# Fitting a helical minibinder to 6-carboxy-5,6,7,8-tetrahydropterin synthase

This site on bacterial 6-carboxy-5,6,7,8-tetrahydropterin synthase mixes charged helical side chains with small residues and proline-bearing loops. The chemical problem for a 63-residue minibinder was to cover that surface while compensating for the water stripped from its polar groups. All structures and binding outcomes here were computed, and none was tested experimentally.

Target sequence: MAGKWKLTITQDFSSSHQLRNYGGKCEHMHGHNFGVEVCVQGEKLDDRVHYLMDFKELKRHTKAVLDTLDHKHLNEVPPFTEINPSSENLAMHIYRELKSTLPENVQLAWVSVSEKESSKATYWEED

Starting binder: QTELEKKREYAFERFMTRYKTYMEILEEYKKEGDTESYERFLGFLKRAIKHYIKEMAEIDAQQ

In silico complex, binder last:
């Protein structure tokens, strides 16, 4: 049996959002520091340093995606002009933005987004 | 400004924000003389360009 590795990083960004049609509550604009966790996986370490992926590179790659959301009113940023900028939809968006730009040997396992420490939404896609 | 033009503008701004971050990182690697990291990160930029082109084509298909 071959072993596998998963690498997880945590980052954040700050933005405002409004959830449309949320039971008459939370219709006002709210600012949050959104927590983001990114997990990549793979089956082979490199031959020189023996890591799946450099954590610094993963963090920098993720930062490039999060910079597109940071310091925004998310309801004005597509696709959130059409769908609510919920933690679930944010996780899906970040996942898809990262997946398309990762190298072939590294797979995106999942992305999590949280508005509070006690709860997070996690998104992933099956191959 | 039409809805389609707004979508194109936002896609461009998202890409340019991402592009600027990548270029800052690439410049740091160049100054450090870290050719291997530079080439790997250039790969992220190239794939981001492909992603942007695909996004624009999808927006244009909504006409």
């Amino acid at each position: 049996m071959a072993g596998k590795w998963k690498l997880t990083i945590t980052q954040d960004f700050s933005s405002s959002h409004q959830l449309r049609n949320y039971g008459g509550k939370c219709e006002h604009m709210h600012g949050h520091n959104f927590g983001v966790e990114v997990c990549v996986q793979g089956e082979k370490l490199d031959d020189r340093v023996h890591y799946l992926m450099d954590f610094k590179e993963l963090k920098r790659h993720t930062k490039a995606v999060l910079d597109t959301l940071d310091h925004k009113h998310l309801n004005e940023v597509p696709p959130f002009t059409e769908i609510n900028p919920s933690s679930e939809n944010l996780a899906m968006h970040i996942y898809r933005e990262l997946k398309s730009t990762l190298p072939e040997n590294v797979q995106l396992a999942w992305v999590s987004v949280s508005e509070k420490e006690s709860s997070k939404a996690t998104y992933w896609e099956e191959d | 400004q039409t809805e389609l033009e707004k979508k194109r503008e936002y896609a461009f701004e998202r890409f340019m924000t991402r592009y600027k971050t990548y270029m800052e990182i690439l410049e740091e690697y160049k100054k450090e003389g870290d050719t291997e990291s530079y080439e790997r990160f250039l790969g992220f930029l190239k794939r981001a360009i492909k992603h942007y082109i695909k996004e624009m084509a999808e927006i244009d298909a909504q006409q």

Every swap was in the binder. Each variant was built on and compared with the reference, the best design up to that point.

## 1. Thr21Val + Ile25Gly

On the first helix, Thr21 touched target Ala64 and hydrogen-bonded to Asp67, while Ile25 rested against target Arg60. Our model suggested that the swaps hindered recognition. Val21 met target Lys63 and Ala64 without the hydrogen bond, and Gly25 only grazed Arg60. Glycine offers no side chain and destabilizes helices, making it a plausible culprit.

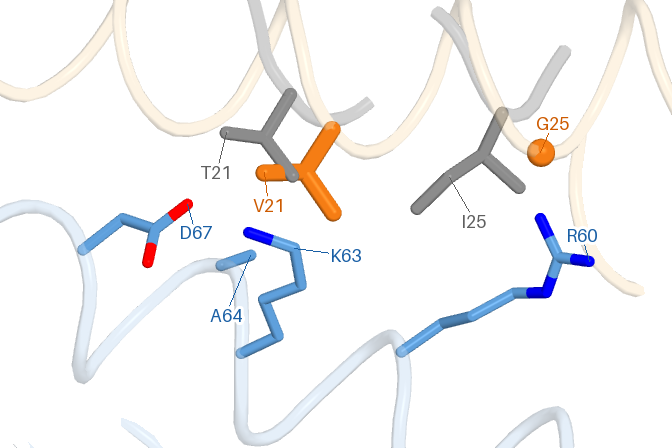
Thr21Val + Ile25Gly beside target Arg60, Lys63, Ala64 and Asp67, with old side chains gray, new ones orange and target residues blue. These views use one predicted model apiece and draw its polar contacts as dashes; the text goes by what most predictions agree on, which may be fewer bonds.

## 2. Glu3Asp + Phe41Tyr

Glu3 sat near the like-charged target Glu82, and Phe41, on the second helix, lay against target Glu57, Arg60 and His61. Introduced together, the swaps severely compromised predicted affinity. No reliable binding mode emerged. Burying tyrosine's hydroxyl may have been costly, but aspartate, a poorer helix former than glutamate, could also have contributed.

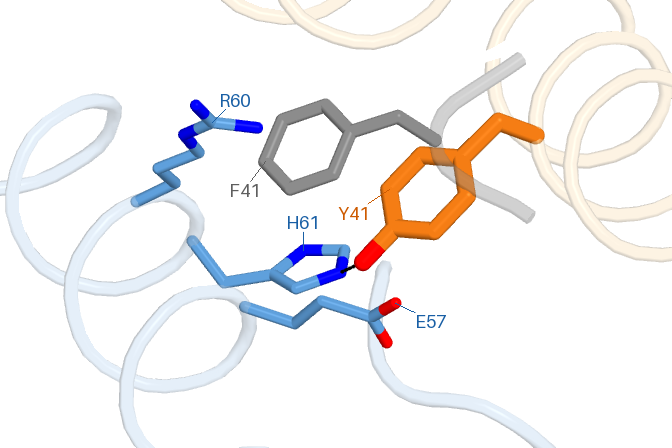
Phe41Tyr beside target Glu57, Arg60 and His61.

## 3. Glu3Asp + Glu28Leu

Glu3 again started near target Glu82, and Glu28 formed a salt bridge with target Arg60. With these swaps, the binder ended up binding far worse in the model. Asp3 had no stable contact and Leu28 scarcely reached Arg60. Losing the charge pair probably hurt, although Glu3Asp, shared with the previous variant, remained suspect.

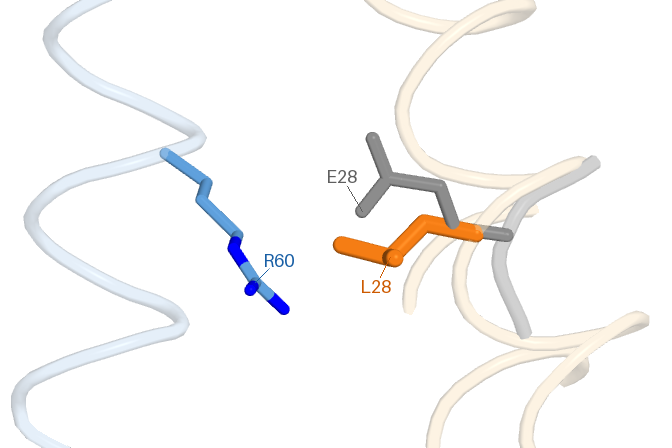
Glu28Leu beside target Arg60.

## 4. Phe41Trp + His51Leu

Phe41 contacted target Glu57, Arg60 and His61, and His51, further along the second helix, hydrogen-bonded to target Ser100. The predicted binding looked like an improvement, and this variant became the reference.

Trp41 kept the packing and added a hydrogen bond to Glu57, while Leu51 only brushed target Ser100 and Thr101. Binder Tyr29 also gained a bond to Glu57, and binder Arg47 one to the target Leu102 backbone. Indole's broad face and NH donor plausibly suited this charged patch, though neither swap was tested alone.

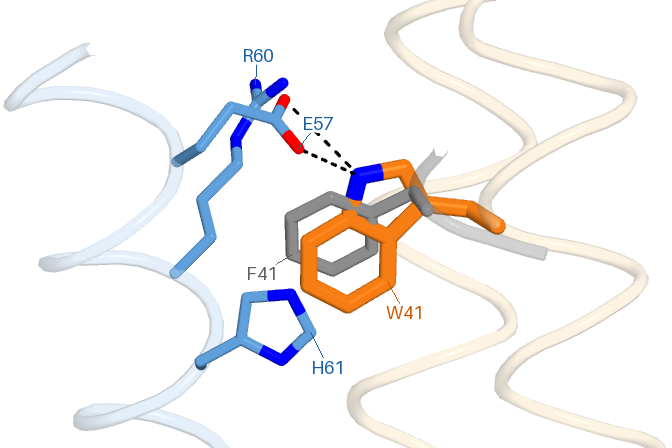
Phe41Trp beside target Glu57, Arg60 and His61.

## 5. Arg18Ile + Thr21Val

Midway along the first helix, Arg18 formed a salt bridge with target Glu97. Thr21 touched target Lys63 and Ala64 and hydrogen-bonded to Asp67. Predicted binding improved after the swaps, and both were carried into the new reference.

Ile18 packed against target Thr68, Val21 met Ala64 and Asp67, and binder Arg14 now paired with Glu97. Compact nonpolar groups may have covered these small residues at less cost in lost hydration. The presence of Val21 here also pointed toward Gly25 as the liability in variant 1.

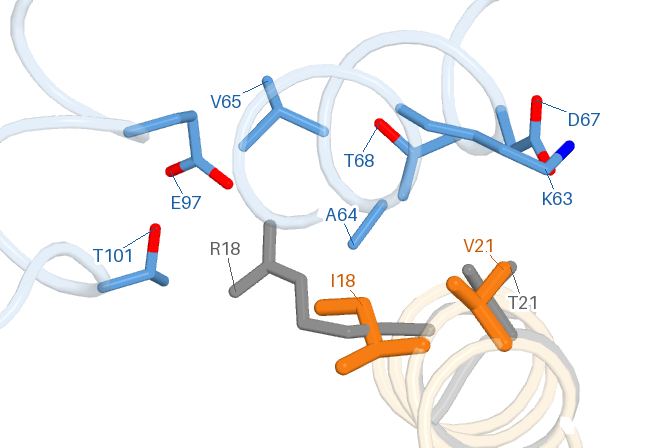
Arg18Ile + Thr21Val among target Lys63, Ala64, Val65, Asp67, Thr68, Glu97 and Thr101.

## 6. Ser37Glu + Gly43Gln

Neither Ser37 nor Gly43, both on the second helix, touched the target consistently. In this model, the swaps appeared to leave the binder far worse at binding. The new residues made no lasting contact either, yet binder Tyr29 and Trp41 lost their hydrogen bonds to target Glu57, and binder Tyr22 left target Ala64. The effect was presumably indirect.

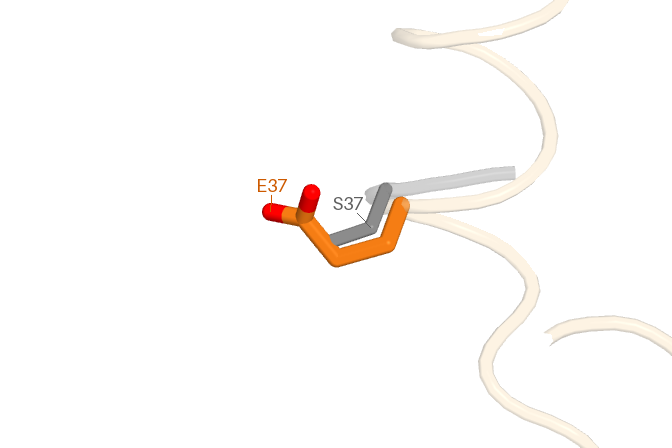
Ser37Glu, with no target residue close enough to draw.

## 7. Arg14Glu + Glu36Thr

Arg14 leaned on target Thr68 and paired with Glu97, whereas Glu36 had no regular partner. Our model suggested that the swaps greatly hindered recognition, and it could not place the binder with confidence. The charge reversal probably turned attraction to Glu97 into repulsion, although Thr36 might also have weakened its helix.

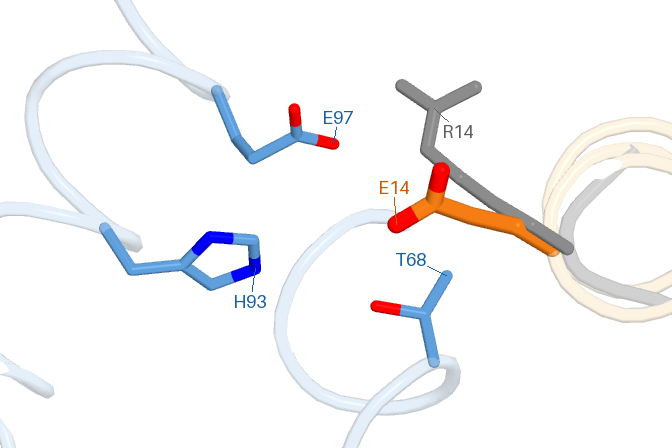
Arg14Glu, laid onto the reference pose, near target Thr68, His93 and Glu97.

## 8. Ser37Glu + Arg40Lys

Ser37 had no consistent contact, and nearby Arg40 formed a salt bridge with target Glu57. Introduced into the binder, the pair lowered predicted affinity. Lys40 kept the bridge and Glu37 found no partner, but the contacts lost in variant 6 disappeared again. That implicated the shared Glu37, whose charge perhaps disturbed the arrangement around Glu57.

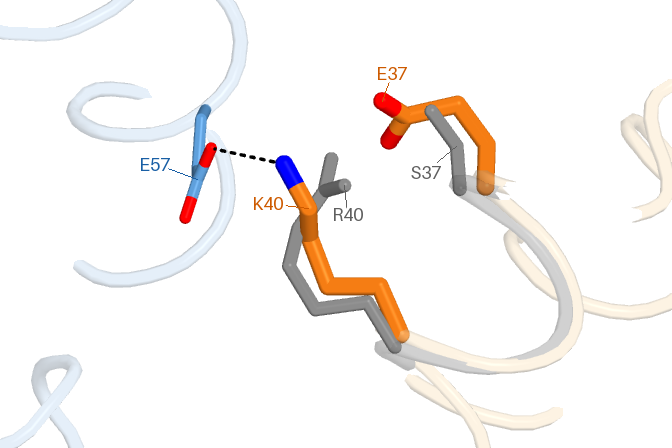
Ser37Glu + Arg40Lys with target Glu57.

## 9. Ile18Arg + Trp41Phe

Ile18 touched target Thr68, while Trp41 covered target Glu57, Arg60 and His61 and hydrogen-bonded to Glu57. With both returned to their starting identities, the binder ended up far worse in predicted binding. No credible pose was found. Val21 and Leu51 thus seemed insufficient without Ile18, Trp41 or both.

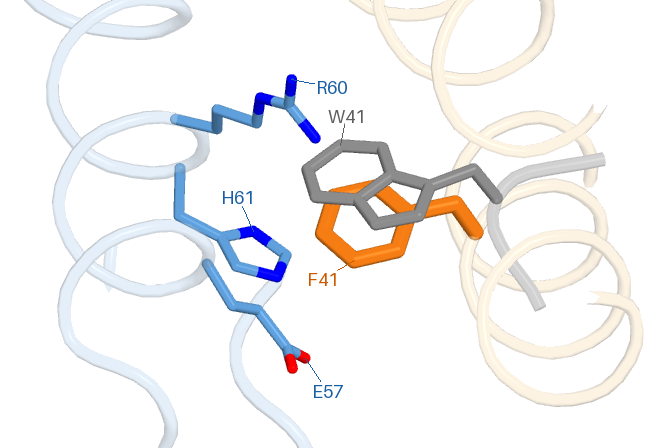
Trp41Phe beside target Glu57, Arg60 and His61.

## 10. Tyr10Phe + Glu32Val

Near opposite ends of the first helix, Tyr10 lay on the target loop at Val77 and Pro78, and Glu32 just reached target Lys56. In the predictions, this variant looked like a step backward. Phe10 touched target Glu76 and Pro78, and Val32 had no steady partner. Losing the hydroxyl or the weak attraction to Lys56 could have been responsible.

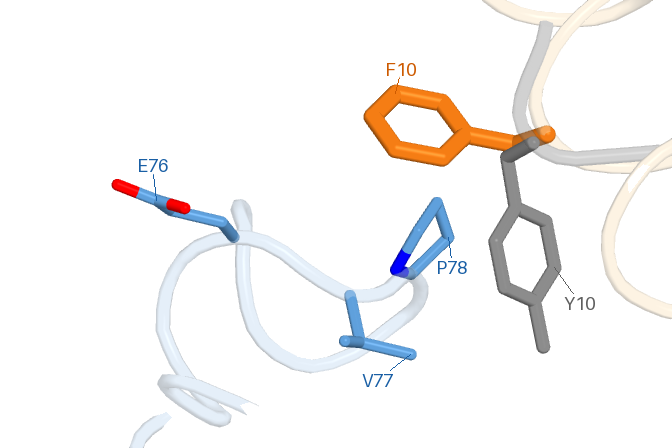
Tyr10Phe beside target Glu76, Val77 and Pro78.

## 11. Thr17Ala + Tyr22Arg

Along the first helix, Thr17 contacted target Asp67 and Thr68, and Tyr22 contacted target Ala64. Predicted binding fell sharply after the swaps, leaving no dependable pose. Alanine likely gave up close packing, while arginine brought a charge toward a small nonpolar residue.

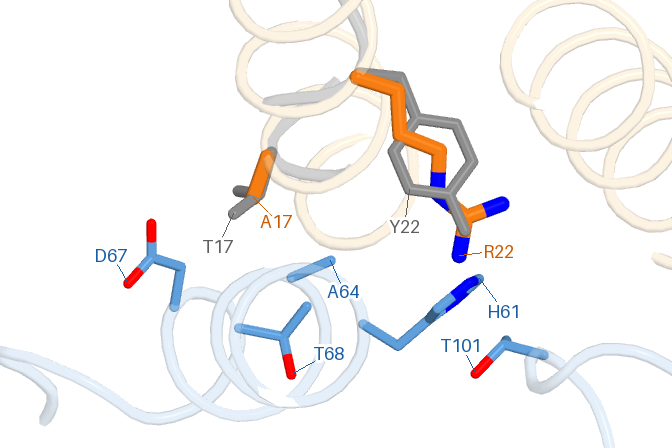
Thr17Ala + Tyr22Arg, laid onto the reference pose, near target His61, Ala64, Asp67, Thr68 and Thr101.

## 12. Thr17Glu + Trp41Ala

Thr17 sat against target Asp67 and Thr68, and Trp41 against target Glu57, Arg60 and His61. In this model, the swaps left the binder much worse at binding, with its placement unresolved. Glu17 could have repelled Asp67, and Ala41 removed both the ring and its hydrogen-bond donor. Either might have sufficed.

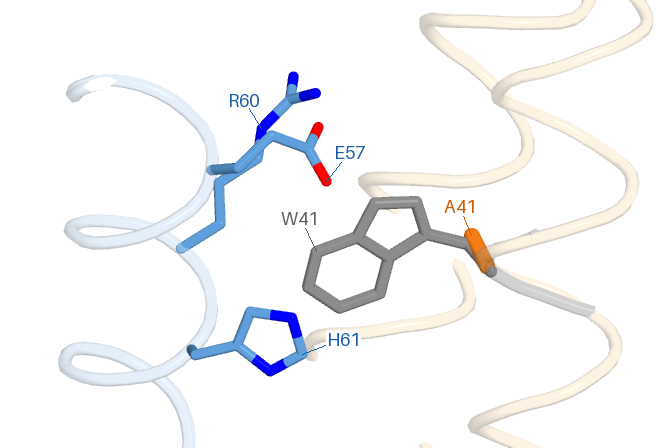
Trp41Ala, laid onto the reference pose, beside target Glu57, Arg60 and His61.

## 13. Ile25Gln + Trp41Arg

Ile25 and Trp41 both packed against target Arg60, with Trp41 also meeting Glu57 and His61. Our model suggested that the swaps badly hindered recognition, and it settled on no convincing complex. Arg41 could in principle pair with Glu57, but it would also face the positive Arg60, while Gln25 probably provided poorer nonpolar cover.

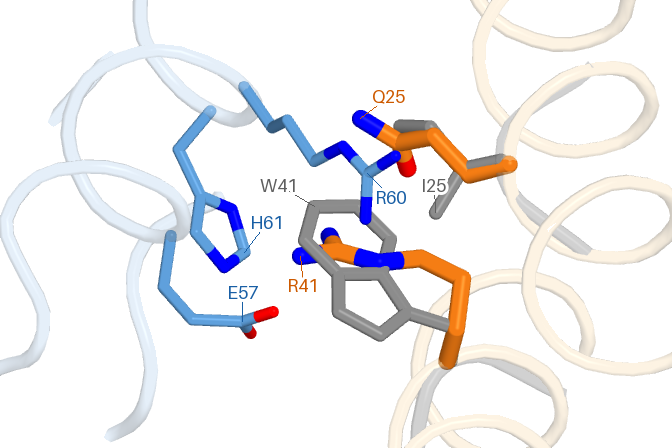
Ile25Gln + Trp41Arg, laid onto the reference pose, beside target Glu57, Arg60 and His61.

## 14. Arg47Ser + Leu51Val

Arg47 lay against target Thr101 and hydrogen-bonded to the backbone of Thr101 and Leu102, while Leu51 skimmed target Ser100. Introduced together, the swaps greatly reduced predicted affinity. Neither replacement held a contact. Serine was probably too short to reach the backbone carbonyls where the target helix ends.

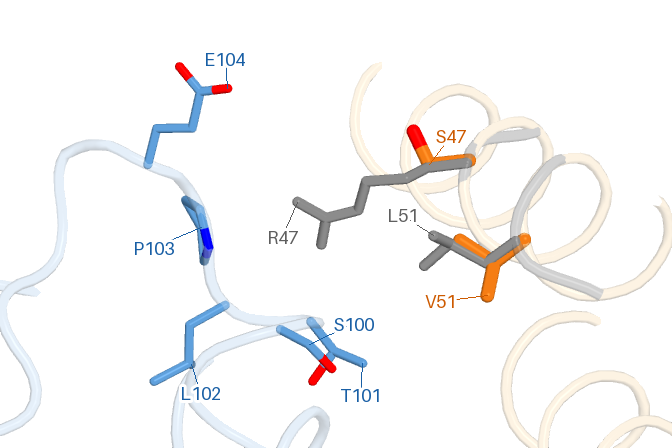
Arg47Ser + Leu51Val near target Ser100, Thr101, Leu102, Pro103 and Glu104.

## 15. Tyr10Phe + Phe44Met

Tyr10 rested on target Val77 and Pro78, and Phe44, on the second helix, spanned target His61 and Pro103. With this pair, the binder ended up binding far worse in the model. Phe10 preserved the loop contacts, but Met44 kept only His61, and binder Arg47 lost its hold on target Thr101 and Leu102. A rigid ring at position 44 may have braced that region, though Phe10 could have shared the blame.

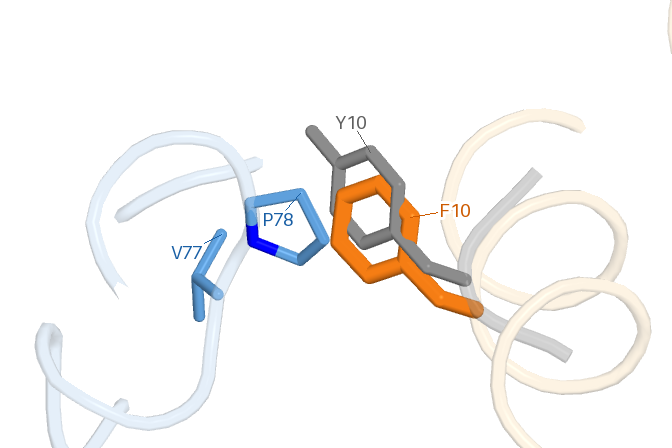
Tyr10Phe beside target Val77 and Pro78.

## 16. Tyr10Arg + Arg14Lys

Tyr10 touched target Val77 and Pro78, and Arg14 engaged target Thr68 and Glu97. The predicted result looked like a step backward. Arg10 kept Pro78 and hydrogen-bonded to the target Glu76 backbone but left Val77, while Lys14 retained its predecessor's partners. The new bond perhaps failed to repay the lost aromatic packing, or lysine made a weaker partner for Glu97.

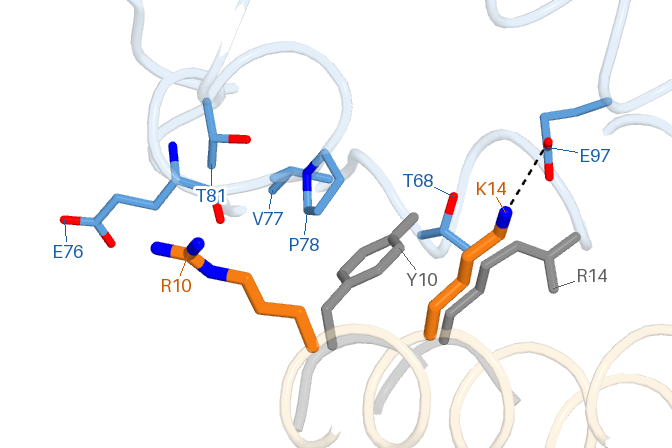
Tyr10Arg + Arg14Lys near target Thr68, Glu76, Val77, Pro78, Thr81 and Glu97.

## What the predictions favored

The best design was variant 5, carrying Arg18Ile + Thr21Val + Phe41Trp + His51Leu. It had a confidently modeled interface and was predicted to bind far better than the starting binder.

Final binder: QTELEKKREYAFERFMTIYKVYMEILEEYKKEGDTESYERWLGFLKRAIKLYIKEMAEIDAQQ

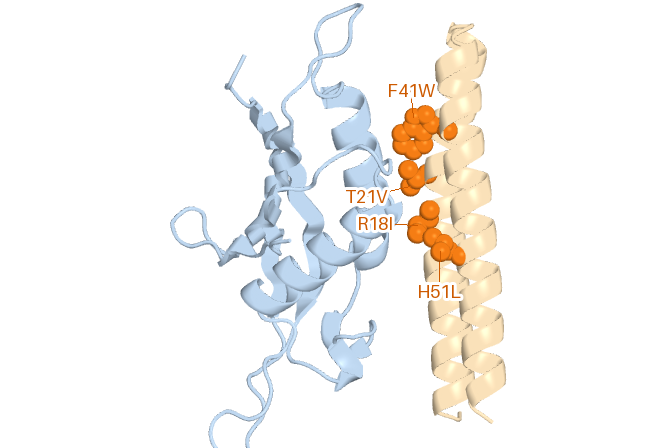
The final complex, with the target pale blue, the binder pale orange and the changed side chains as orange spheres.

Because swaps came in pairs, individual preferences remained inferences. Around target Glu57, Arg60 and His61, the predictions favored a large aromatic hydrogen-bond donor, binder Trp41, supported by nonpolar Ile25, the Tyr29 hydroxyl, and opposite charges from Glu28 and Arg40. Over target Ala64, Asp67 and Thr68, they favored compact, uncharged binder residues at 17, 18 and 21, with Tyr22 alongside.

Toward the edges, the favored binder kept Tyr10 on the target's Val77–Pro78 loop, positive Arg14 facing Glu97, aromatic Phe44 between His61 and Pro103, and long Arg47 reaching the Thr101–Leu102 backbone. The predictions argued against glycine at binder position 25, acids at 14, 17 or 37, replacing the ring at 41 or 44, and shortening Arg47.